# Antibody Fv mutations against a bacterial DUF3996 domain-containing protein

Target: MIFILSLTLEAGMGWGERYFPPGEFLKVSFDRPFPLSLSLHHHTSSSTSFFRLPFTGGYGLKYKNLRVEAGGGGFLYMLERENMRKWGFLPLFYLSGGLYPREKIVLKITLEERLDGTLAPDFMAFSFGIEL

Starting Fv, numbered sequentially along each chain: VH: EVQLVQSGAEVKKPGESLKISCRGSGYTFTNYYIGWVRQMPGKGLEWMGIINPAYSRTRYSPSFQGQVTISADKSINTAYLQWSSLKASDTAMYYCARVKPQPSTIIQYMDYWGQGTLVTVSS VL: DIQMTQSPSSLSASVGDRVTITCRASQSGPIIINWYQQKPGKTPKLLIYADDVLQSGVPSRFSGSGSGTDFTLTISSLQPEDFATYYCQQFTPNGRSSFGQGTKVEIK

Structure prediction before any mutation:
């Protein structure tokens, strides 16, 4: 059994709840045989750091230079302050739209919704990606 | 100054409906959640549920799911707790409190409380 | 849902005593513990949030600690004004919460 991997490296910024400052992230994505991704996010609010490690899989459609993708997965997180460290896992759903202004270069908008019944709209990100 | 002002005491009979209110002032109402807490006479605090007024999203304690309705009108900075049919066991003090959410709603705490609304349900 | 069990249910102590109140969660997980004080006939008041952060205006004799399933509120030197019932509260990330049953502190 042979998998042909198509690798994309992304960097971007994302926003969550309205008091939550923007976080930066790096992402590695594989498009074949299905869209799969792993990323690392970091946010800081007050003296508390919030790290996320999302991993997702889904299904995508591409038409000319446009791409739409939807899927699910989860993220591990760490909440850290001087005298506190908490770990957890939360399920998520995502929807992503991408534009290829040139071959192997993609601009993406991604919306994430936590599947645990959160009280607020979740996460929106903008990213730039290079296919290898 | 942050304040939560609740509606006045109520005396009701079983089967009647009731809607009590909690008005927030001194802060941006849609930036915080409102939680509801019951305290039966001589008993401890019981979590009932929470609302994000910005999106009218709610979460109920399992004990209260289907028993009460939590709602909000963000145009007048007010949250509501409502029963369609009161029972004598609903006799209690009811508090609202402001809930401050922090990163992705992982840290939440109730920093300002309303004065309470005493609800008495008796035949 | 996560149940919170406080101990003791009540206690009597002298002014100046070190008082410790414990709160145990029914399961482990990424829970955050808050502590509240309620004096007779009054509304509850936040003392400590996020396990160990002292709310503004709360005396430094109050402290919080703990991890896993076991959490502690400590009053290092009990004062007459500390006569009250104390509650722990947990939140989960999805906005579900519960309180402990309370600990009544009486001053001898």
């Amino acid at each position: 059994m042979i998998f042909i991997l198509s690798l994309t490296l992304e960097a971007g910024m994302g926003w969550g709840e309205r008091y939550f400052p923007p976080g930066e992230f790096l992402k590695v994505s594989f498009d074949r045989p299905f869209p799969l991704s792993l990323s690392l996010h970091h946010h800081t609010s007050s003296s508390t750091s919030f790290f996320r490690l999302p991993f997702t899989g889904g299904y995508g459609l591409k038409y000319k230079n446009l791409r739409v993708e939807a899927g699910g997965g989860g993220f591990l997180y760490m909440l850290e302050r001087e005298n506190m460290r908490k770990w957890g896992f939360l399920p998520l759903f995502y929807l992503s739209g991408g534009l290829y202004p040139r071959e192997k270069i993609v601009l993406k908008i991604t919306l994430e919704e936590r599947l645990d019944g959160t009280l607020a709209p979740d996460f929106m990100a903008f990213s730039f990606g290079i296919e290898l | 100054e942050v304040q939560l002002v609740q509606s006045g005491a109520e005396v009701k009979k079983p089967g009647e409906s009731l809607k009590i209110s909690c008005r927030g002032s001194g802060y941006t109402f849609t930036n915080y959640y409102i939680g509801w807490v019951r305290q039966m006479p001589g008993k401890g605090l019981e979590w009932m549920g929470i609302i994000n007024p910005a999106y009218s999203r709610t979460r109920y304690s399992p004990s209260f799911q289907g028993q009460v309705t939590i709602s909000a009108d963000k145009s007048i900075n007010t949250a509501y707790l409502q029963w369609s049919s009161l029972k004598a066991s609903d006799t209690a003090m009811y508090y609202c409190a402001r809930v401050k959410p922090q990163p992705s709603t992982i840290i939440q705490y109730m920093d300002y409380w309303g004065q309470g609304t005493l609800v008495t349900v008796s035949s | 849902d996560i149940q919170m069990t406080q101990s003791p249910s009540s206690l009597s102590a002298s002014v100046g005593d070190r008082v410790t109140i414990t709160c145990r969660a029914s399961q482990s997980g990424p829970i955050i513990i808050n502590w509240y004080q309620q004096k007779p006939g009054k509304t509850p008041k936040l003392l400590i949030y996020a396990d160990d952060v002292l709310q503004s205006g709360v005396p430094s004799r109050f402290s919080g600690s703990g991890s896993g399933t076991d959490f502690t509120l400590t009053i290092s030197s009990l004062q007459p004004e500390d006569f009250a019932t104390y509650y722990c509260q947990q939140f989960t990330p999805n906005g579900r919460s519960s309180f402990g049953q309370g600990t009544k502190v009486e001053i001898k």

All structures and binding outcomes were computed, and none was tested experimentally.

## Design 1: heavy-chain Thr30 to Tyr, Pro103 to Tyr, Ser104 to Trp

Thr30 in CDR-H1 hydrogen-bonded to target Arg18 through its backbone. In CDR-H3, Pro103 lay against target Phe20 and Leu79, while Ser104 met Phe50 and made a backbone hydrogen bond to Arg114. With these mutations, predicted association was favored over the starting Fv, and this design became the parent.

Tyr30 only grazed target Arg18, but Tyr103 reached Pro21, Ser45, Thr48, Phe50 and Leu79. Trp104 kept the backbone bond and met target residues including Phe20, Arg52, Phe75 and Phe123. Broader CDR-H3 packing probably helped, although no mutation was isolated.

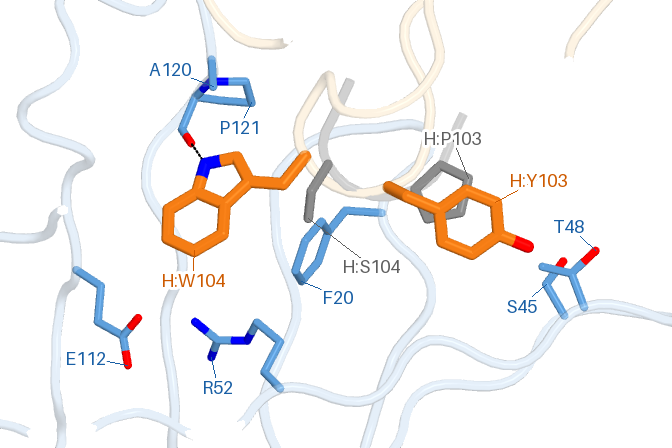
Heavy-chain Pro103 to Tyr and Ser104 to Trp (old side chains gray, new orange), with target Phe20, Ser45, Thr48 and Arg52 (blue). In every panel, a dashed line is a polar contact in that particular model; only those that persist from model to model count as bonds in the text.

## Design 2: heavy-chain Trp104 to His; light-chain Asn94 to Leu

Trp104 lay among target aromatics, and Asn94 in CDR-L3 touched target Asp116. Swapping in His and Leu left a predicted binder about as good as the parent, which was retained. Leu94 still touched Asp116, and His104 kept aromatic contacts and the backbone bond, suggesting that tryptophan's full bulk was dispensable.

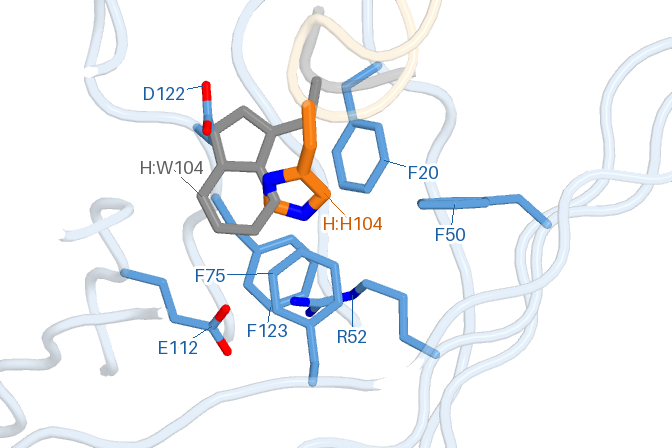
Heavy-chain Trp104 to His, with target Phe20, Phe50, Phe75 and Phe123.

## Design 3: heavy-chain Ile106 to Trp, Ile107 to Lys

Ile106 nestled against target Phe50, Tyr77 and Leu90, and Ile107 against Leu79. When both were mutated, predicted binding weakened sharply, and no reliable complex emerged. Added bulk and charge may have suited this hydrophobic patch poorly.

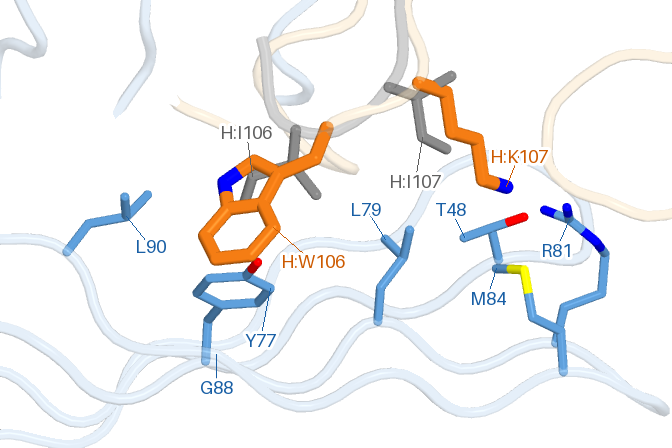
Heavy-chain Ile106 to Trp and Ile107 to Lys, overlaid on the parent's pose, with target Tyr77, Leu79 and Leu90.

## Design 4: heavy-chain Asn31 to Ile, Arg57 to Phe; light-chain Asp51 to Gly

Asn31 hydrogen-bonded to target Arg18, while Arg57 and Asp51 formed salt bridges with target Glu113 and Lys86, respectively. Predicted association was strongly disfavored relative to the parent. The Fv could not be placed with confidence, plausibly because the mutations removed complementary charges from both chains.

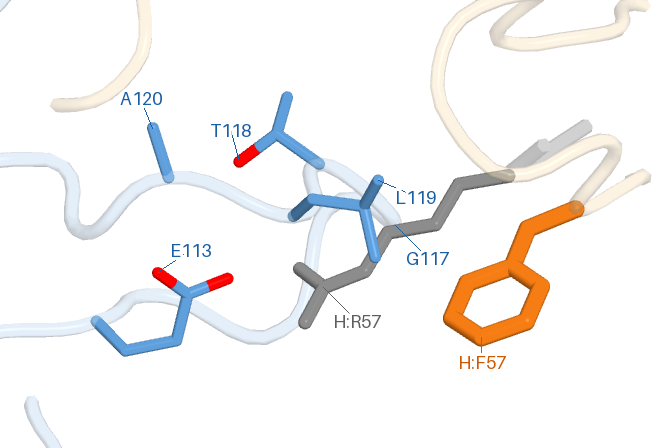
Heavy-chain Arg57 to Phe, with target Glu113 and Leu119.

## Design 5: heavy-chain Thr58 to Glu, Lys100 to Leu; light-chain Ile32 to Leu

Thr58 and Lys100 only brushed target Leu119 and Tyr19, respectively, whereas Ile32 rested against target Lys86. These mutations left a much weaker predicted binder, without a dependable pose. The parent's contacts did not explain so large a loss.

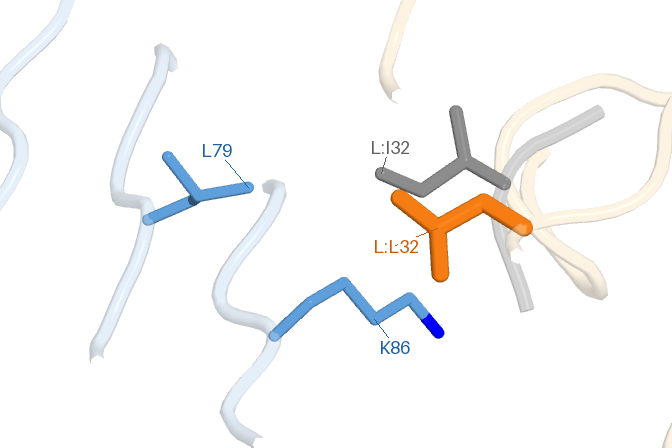
Light-chain Ile32 to Leu, with target Leu79 and Lys86.

## Design 6: heavy-chain Tyr33 to Phe; light-chain Asp52 to Asn

Tyr33 touched target Leu119 and hydrogen-bonded to its backbone, and Asp52 formed a salt bridge with target Arg81. Modelled binding stayed about the same, so the parent was kept. Phe33 contacted target Tyr19 and Leu119, and Asn52 hydrogen-bonded to the target Asn83 backbone. These new contacts may have offset the lost polar ones.

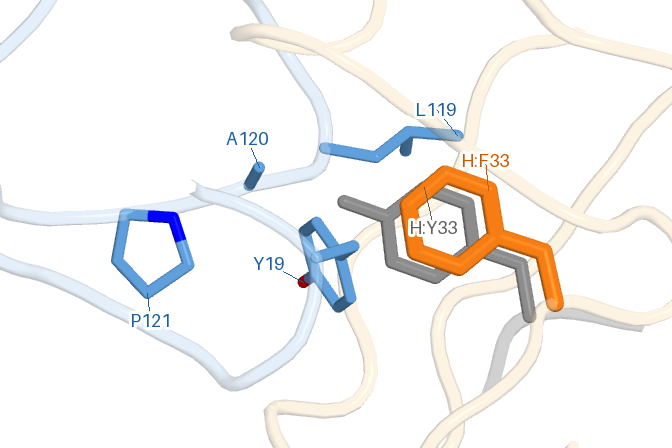
Heavy-chain Tyr33 to Phe, with target Tyr19 and Leu119.

## Design 7: heavy-chain Pro101 to Leu; light-chain Val53 to Ile

Pro101 skimmed target Tyr19, and Val53 skimmed target Arg81. Predicted association was disfavored relative to the parent. Ile53 settled against Arg81 and Leu101 remained peripheral, but heavy-chain Arg59 lost its hold on target Gly117. Removing proline may have loosened CDR-H3.

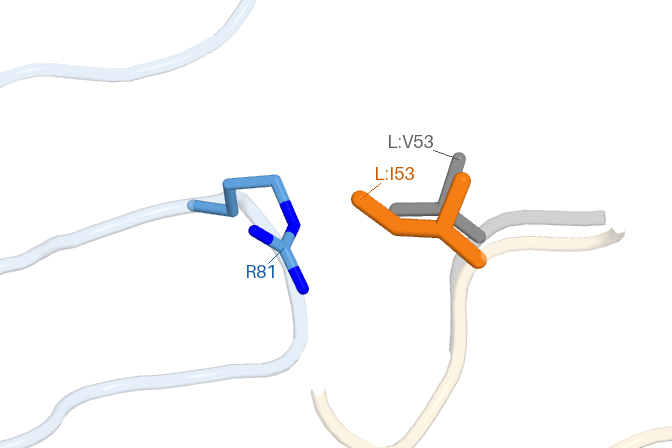
Light-chain Val53 to Ile, with target Arg81.

## Design 8: heavy-chain Asn31 to Gly, Tyr33 to Asn, Ile106 to Lys

Asn31 engaged target Arg18, Tyr33 engaged Leu119, and Ile106 occupied the target's hydrophobic patch. The replacements gave a far weaker predicted binder whose placement was uncertain. Reduced CDR-H1 packing and a charge against nonpolar surface could each have contributed.

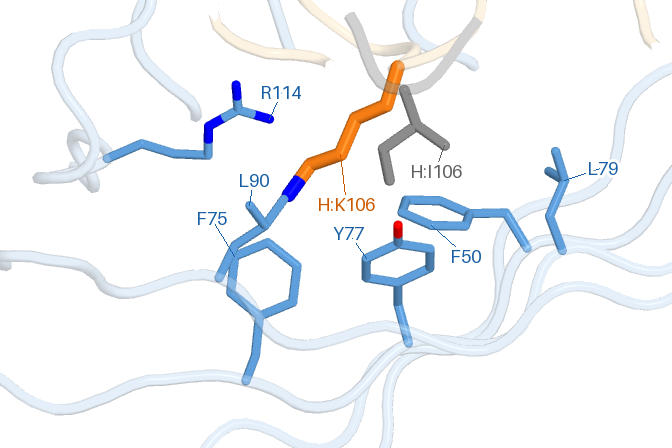
Heavy-chain Ile106 to Lys, overlaid on the parent's pose, with target Phe50, Tyr77 and Leu90.

## Design 9: heavy-chain Gln102 to Asp, Trp104 to Ser, Thr105 to Ser

Gln102 grazed target Tyr19, Trp104 lay among target aromatics, and Thr105 hydrogen-bonded to target Arg114 and Thr118. Predicted binding was essentially unchanged, and the parent stood. Asp102 and Ser105 made only marginal contact. Ser104 kept its backbone bond and added hydrogen bonds to target Asp122 and the Tyr19 backbone, perhaps compensating for lost packing.

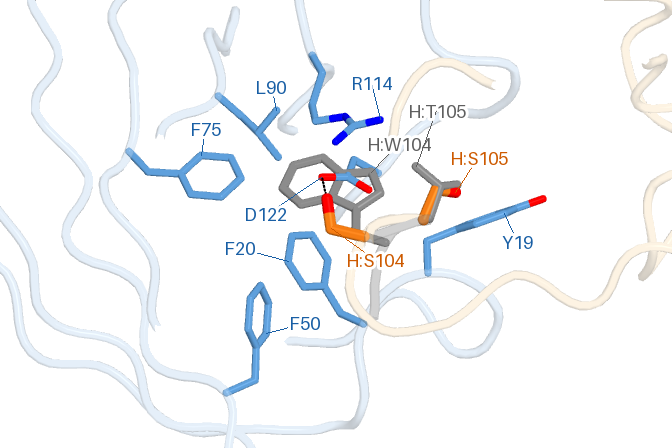
Heavy-chain Trp104 to Ser and Thr105 to Ser, with target Tyr19, Arg114 and Asp122.

## Design 10: heavy-chain Ile50 to Phe; light-chain Ile32 to Leu

Ile50 abutted target Leu119, and Ile32 abutted target Lys86. Computed association was heavily disfavored relative to the parent, with no trustworthy pose. Leu32 recurred from design 5, hinting that isoleucine's shape mattered, although Phe50 could also have crowded the target.

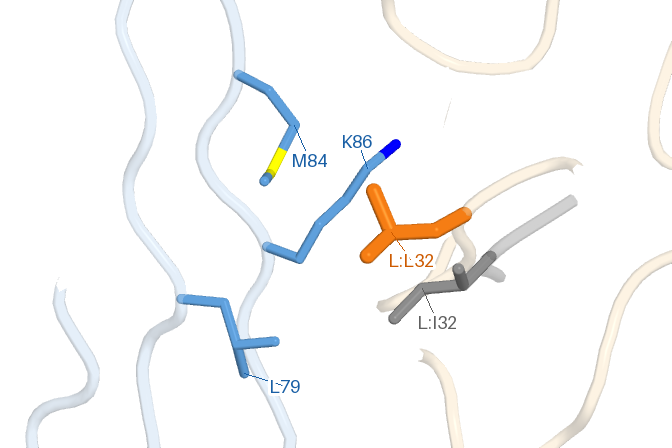
Light-chain Ile32 to Leu, with target Leu79, Met84 and Lys86.

## Design 11: heavy-chain Trp104 to Gly, Thr105 to Ser

Trp104 spanned target Phe20, Arg52, Phe75 and Phe123, while Thr105 bonded to target Arg114 and Thr118. Swapping in Gly and Ser gave a stronger predicted binder, which became the parent.

Gly104 retained only the backbone bond to Arg114, and Ser105 made little contact. However, heavy-chain Pro101 now met target Tyr19, Tyr103 hydrogen-bonded to target Ser45, and Ile106 reached target Leu79. Glycine's flexibility may have let its neighbors seat better, although similar contacts had appeared in designs that merely matched their parent.

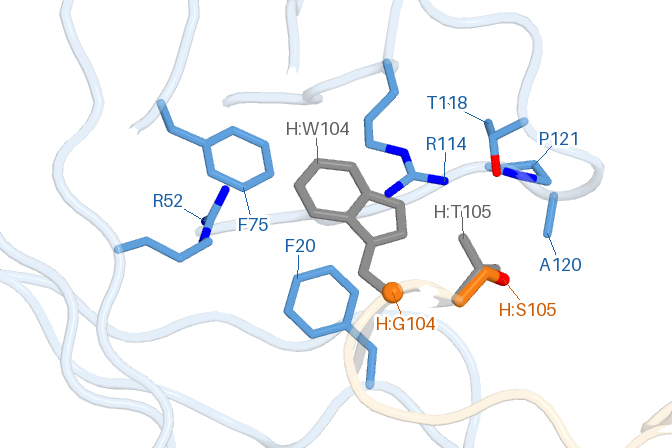
Heavy-chain Trp104 to Gly and Thr105 to Ser, with target Phe20, Arg114 and Thr118.

## Design 12: heavy-chain Thr58 to Leu, Ile106 to Trp

Thr58 brushed target Leu119, and Ile106 touched target Phe50, Tyr77, Leu79 and Leu90. With both mutations applied, modelled binding weakened. Leu58 stayed marginal, while Trp106 gained target Phe75 and Arg114 but lost Leu79. Light-chain Pro30 and Pro93 lost target Trp87 and Leu90, respectively, suggesting that the large ring displaced its neighbors.

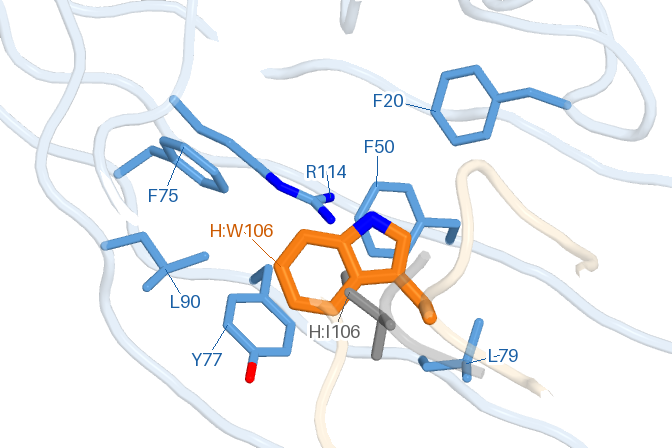
Heavy-chain Ile106 to Trp, with target Phe50, Phe75, Tyr77 and Leu90.

## Design 13: heavy-chain Gly104 to Tyr; light-chain Tyr49 to Trp

Gly104 supplied the backbone bond to target Arg114, and framework Tyr49 grazed target Arg81. Predicted association was disfavored relative to the parent. Trp49 made no persistent contact. Tyr104 kept the backbone bond, filled the target's aromatic site and hydrogen-bonded to Arg52. Yet heavy-chain Tyr103 lost its backbone bond with target Tyr19, and Ile106 lost target Leu79, so bulk may have been gained at their expense.

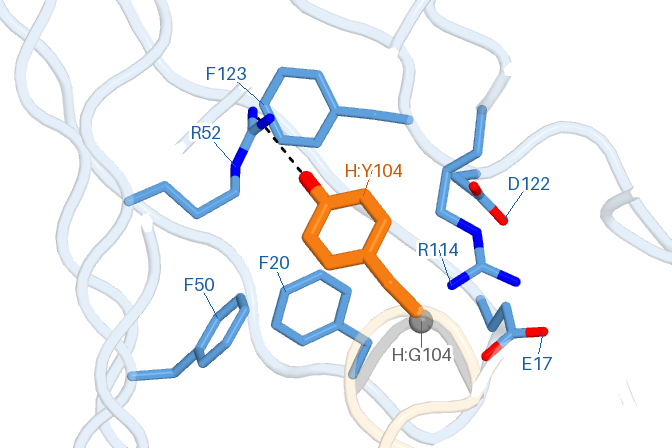
Heavy-chain Gly104 to Tyr, with target Phe20, Phe50, Arg52 and Phe123.

## Design 14: heavy-chain Arg59 to Asp, Pro101 to Phe

Arg59 hydrogen-bonded to the target Gly117 backbone, and Pro101 lay against target Tyr19. These mutations produced a markedly weaker predicted binder. Phe101 still met Tyr19, but Asp59 disengaged, and heavy-chain Ile50 and Asn52 lost interactions with target Leu119. A short acidic side chain probably could not replace arginine as a donor, loosening CDR-H2.

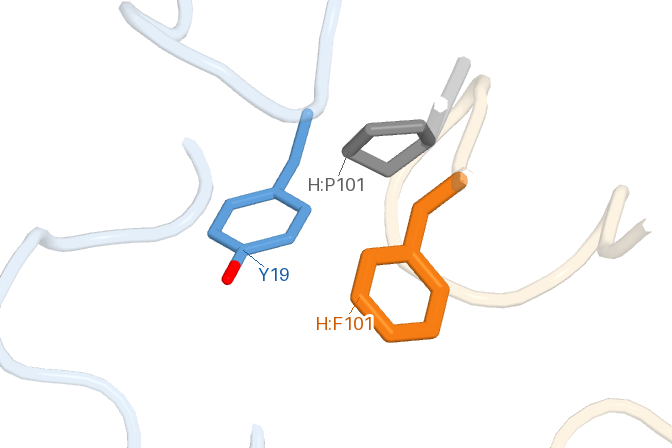
Heavy-chain Pro101 to Phe, with target Tyr19.

## Design 15: heavy-chain Asn31 to Arg, Lys100 to Asn; light-chain Ile32 to Val

Asn31 touched target Arg18, Lys100 had no lasting contact, and Ile32 touched target Lys86. When all were mutated, predicted binding weakened. The contacts were unchanged and offered no explanation, although repulsion between Arg31 and target Arg18 was possible.

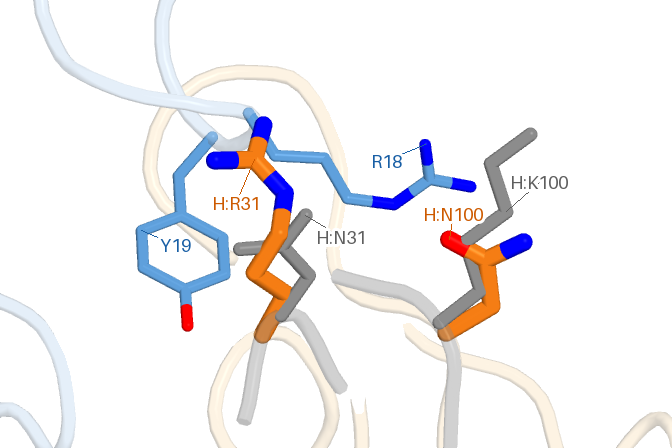
Heavy-chain Asn31 to Arg and Lys100 to Asn, with target Arg18 and Tyr19.

## Final design and target preferences

Design 11 was best overall, carrying heavy-chain Thr30 to Tyr, Pro103 to Tyr, Ser104 to Gly and Thr105 to Ser. It was predicted to bind far better than the starting Fv, with moderate confidence in its interface.

Final Fv: VH: EVQLVQSGAEVKKPGESLKISCRGSGYTFYNYYIGWVRQMPGKGLEWMGIINPAYSRTRYSPSFQGQVTISADKSINTAYLQWSSLKASDTAMYYCARVKPQYGSIIQYMDYWGQGTLVTVSS VL: DIQMTQSPSSLSASVGDRVTITCRASQSGPIIINWYQQKPGKTPKLLIYADDVLQSGVPSRFSGSGSGTDFTLTISSLQPEDFATYYCQQFTPNGRSSFGQGTKVEIK

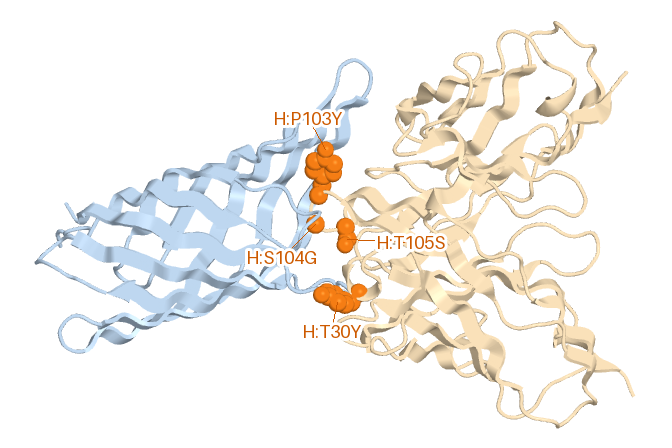
The final complex, with the target pale blue, the Fv pale orange and mutated side chains as orange spheres.

Mutations were always combined, so individual preferences remained inferences. In heavy-chain CDR-H3, the predictions favored an aromatic hydrogen-bonding residue at 103, reaching target Ser45 and Phe50, and compact hydrophobic isoleucines at 106 and 107, covering the target's Tyr77, Leu79 and Leu90 patch. Position 104 bonded to target Arg114 through its backbone whatever the side chain, and did best as glycine beside Ser105.

Around this core, the predictions favored heavy-chain Tyr33 or Phe33, Ile50 and Asn52 against target Leu119, with Arg57 pairing with target Glu113 and Arg59 bonding to the Gly117 backbone. They also favored light-chain Ile32 and acidic Asp51 against target Lys86, while light-chain positions 52 and 94 appeared more tolerant. Designs were disfavored when they placed lysine or tryptophan on the hydrophobic patch, removed heavy-chain Arg57 or Arg59 or light-chain Asp51, or replaced heavy-chain Asn31, Pro101 or light-chain Ile32.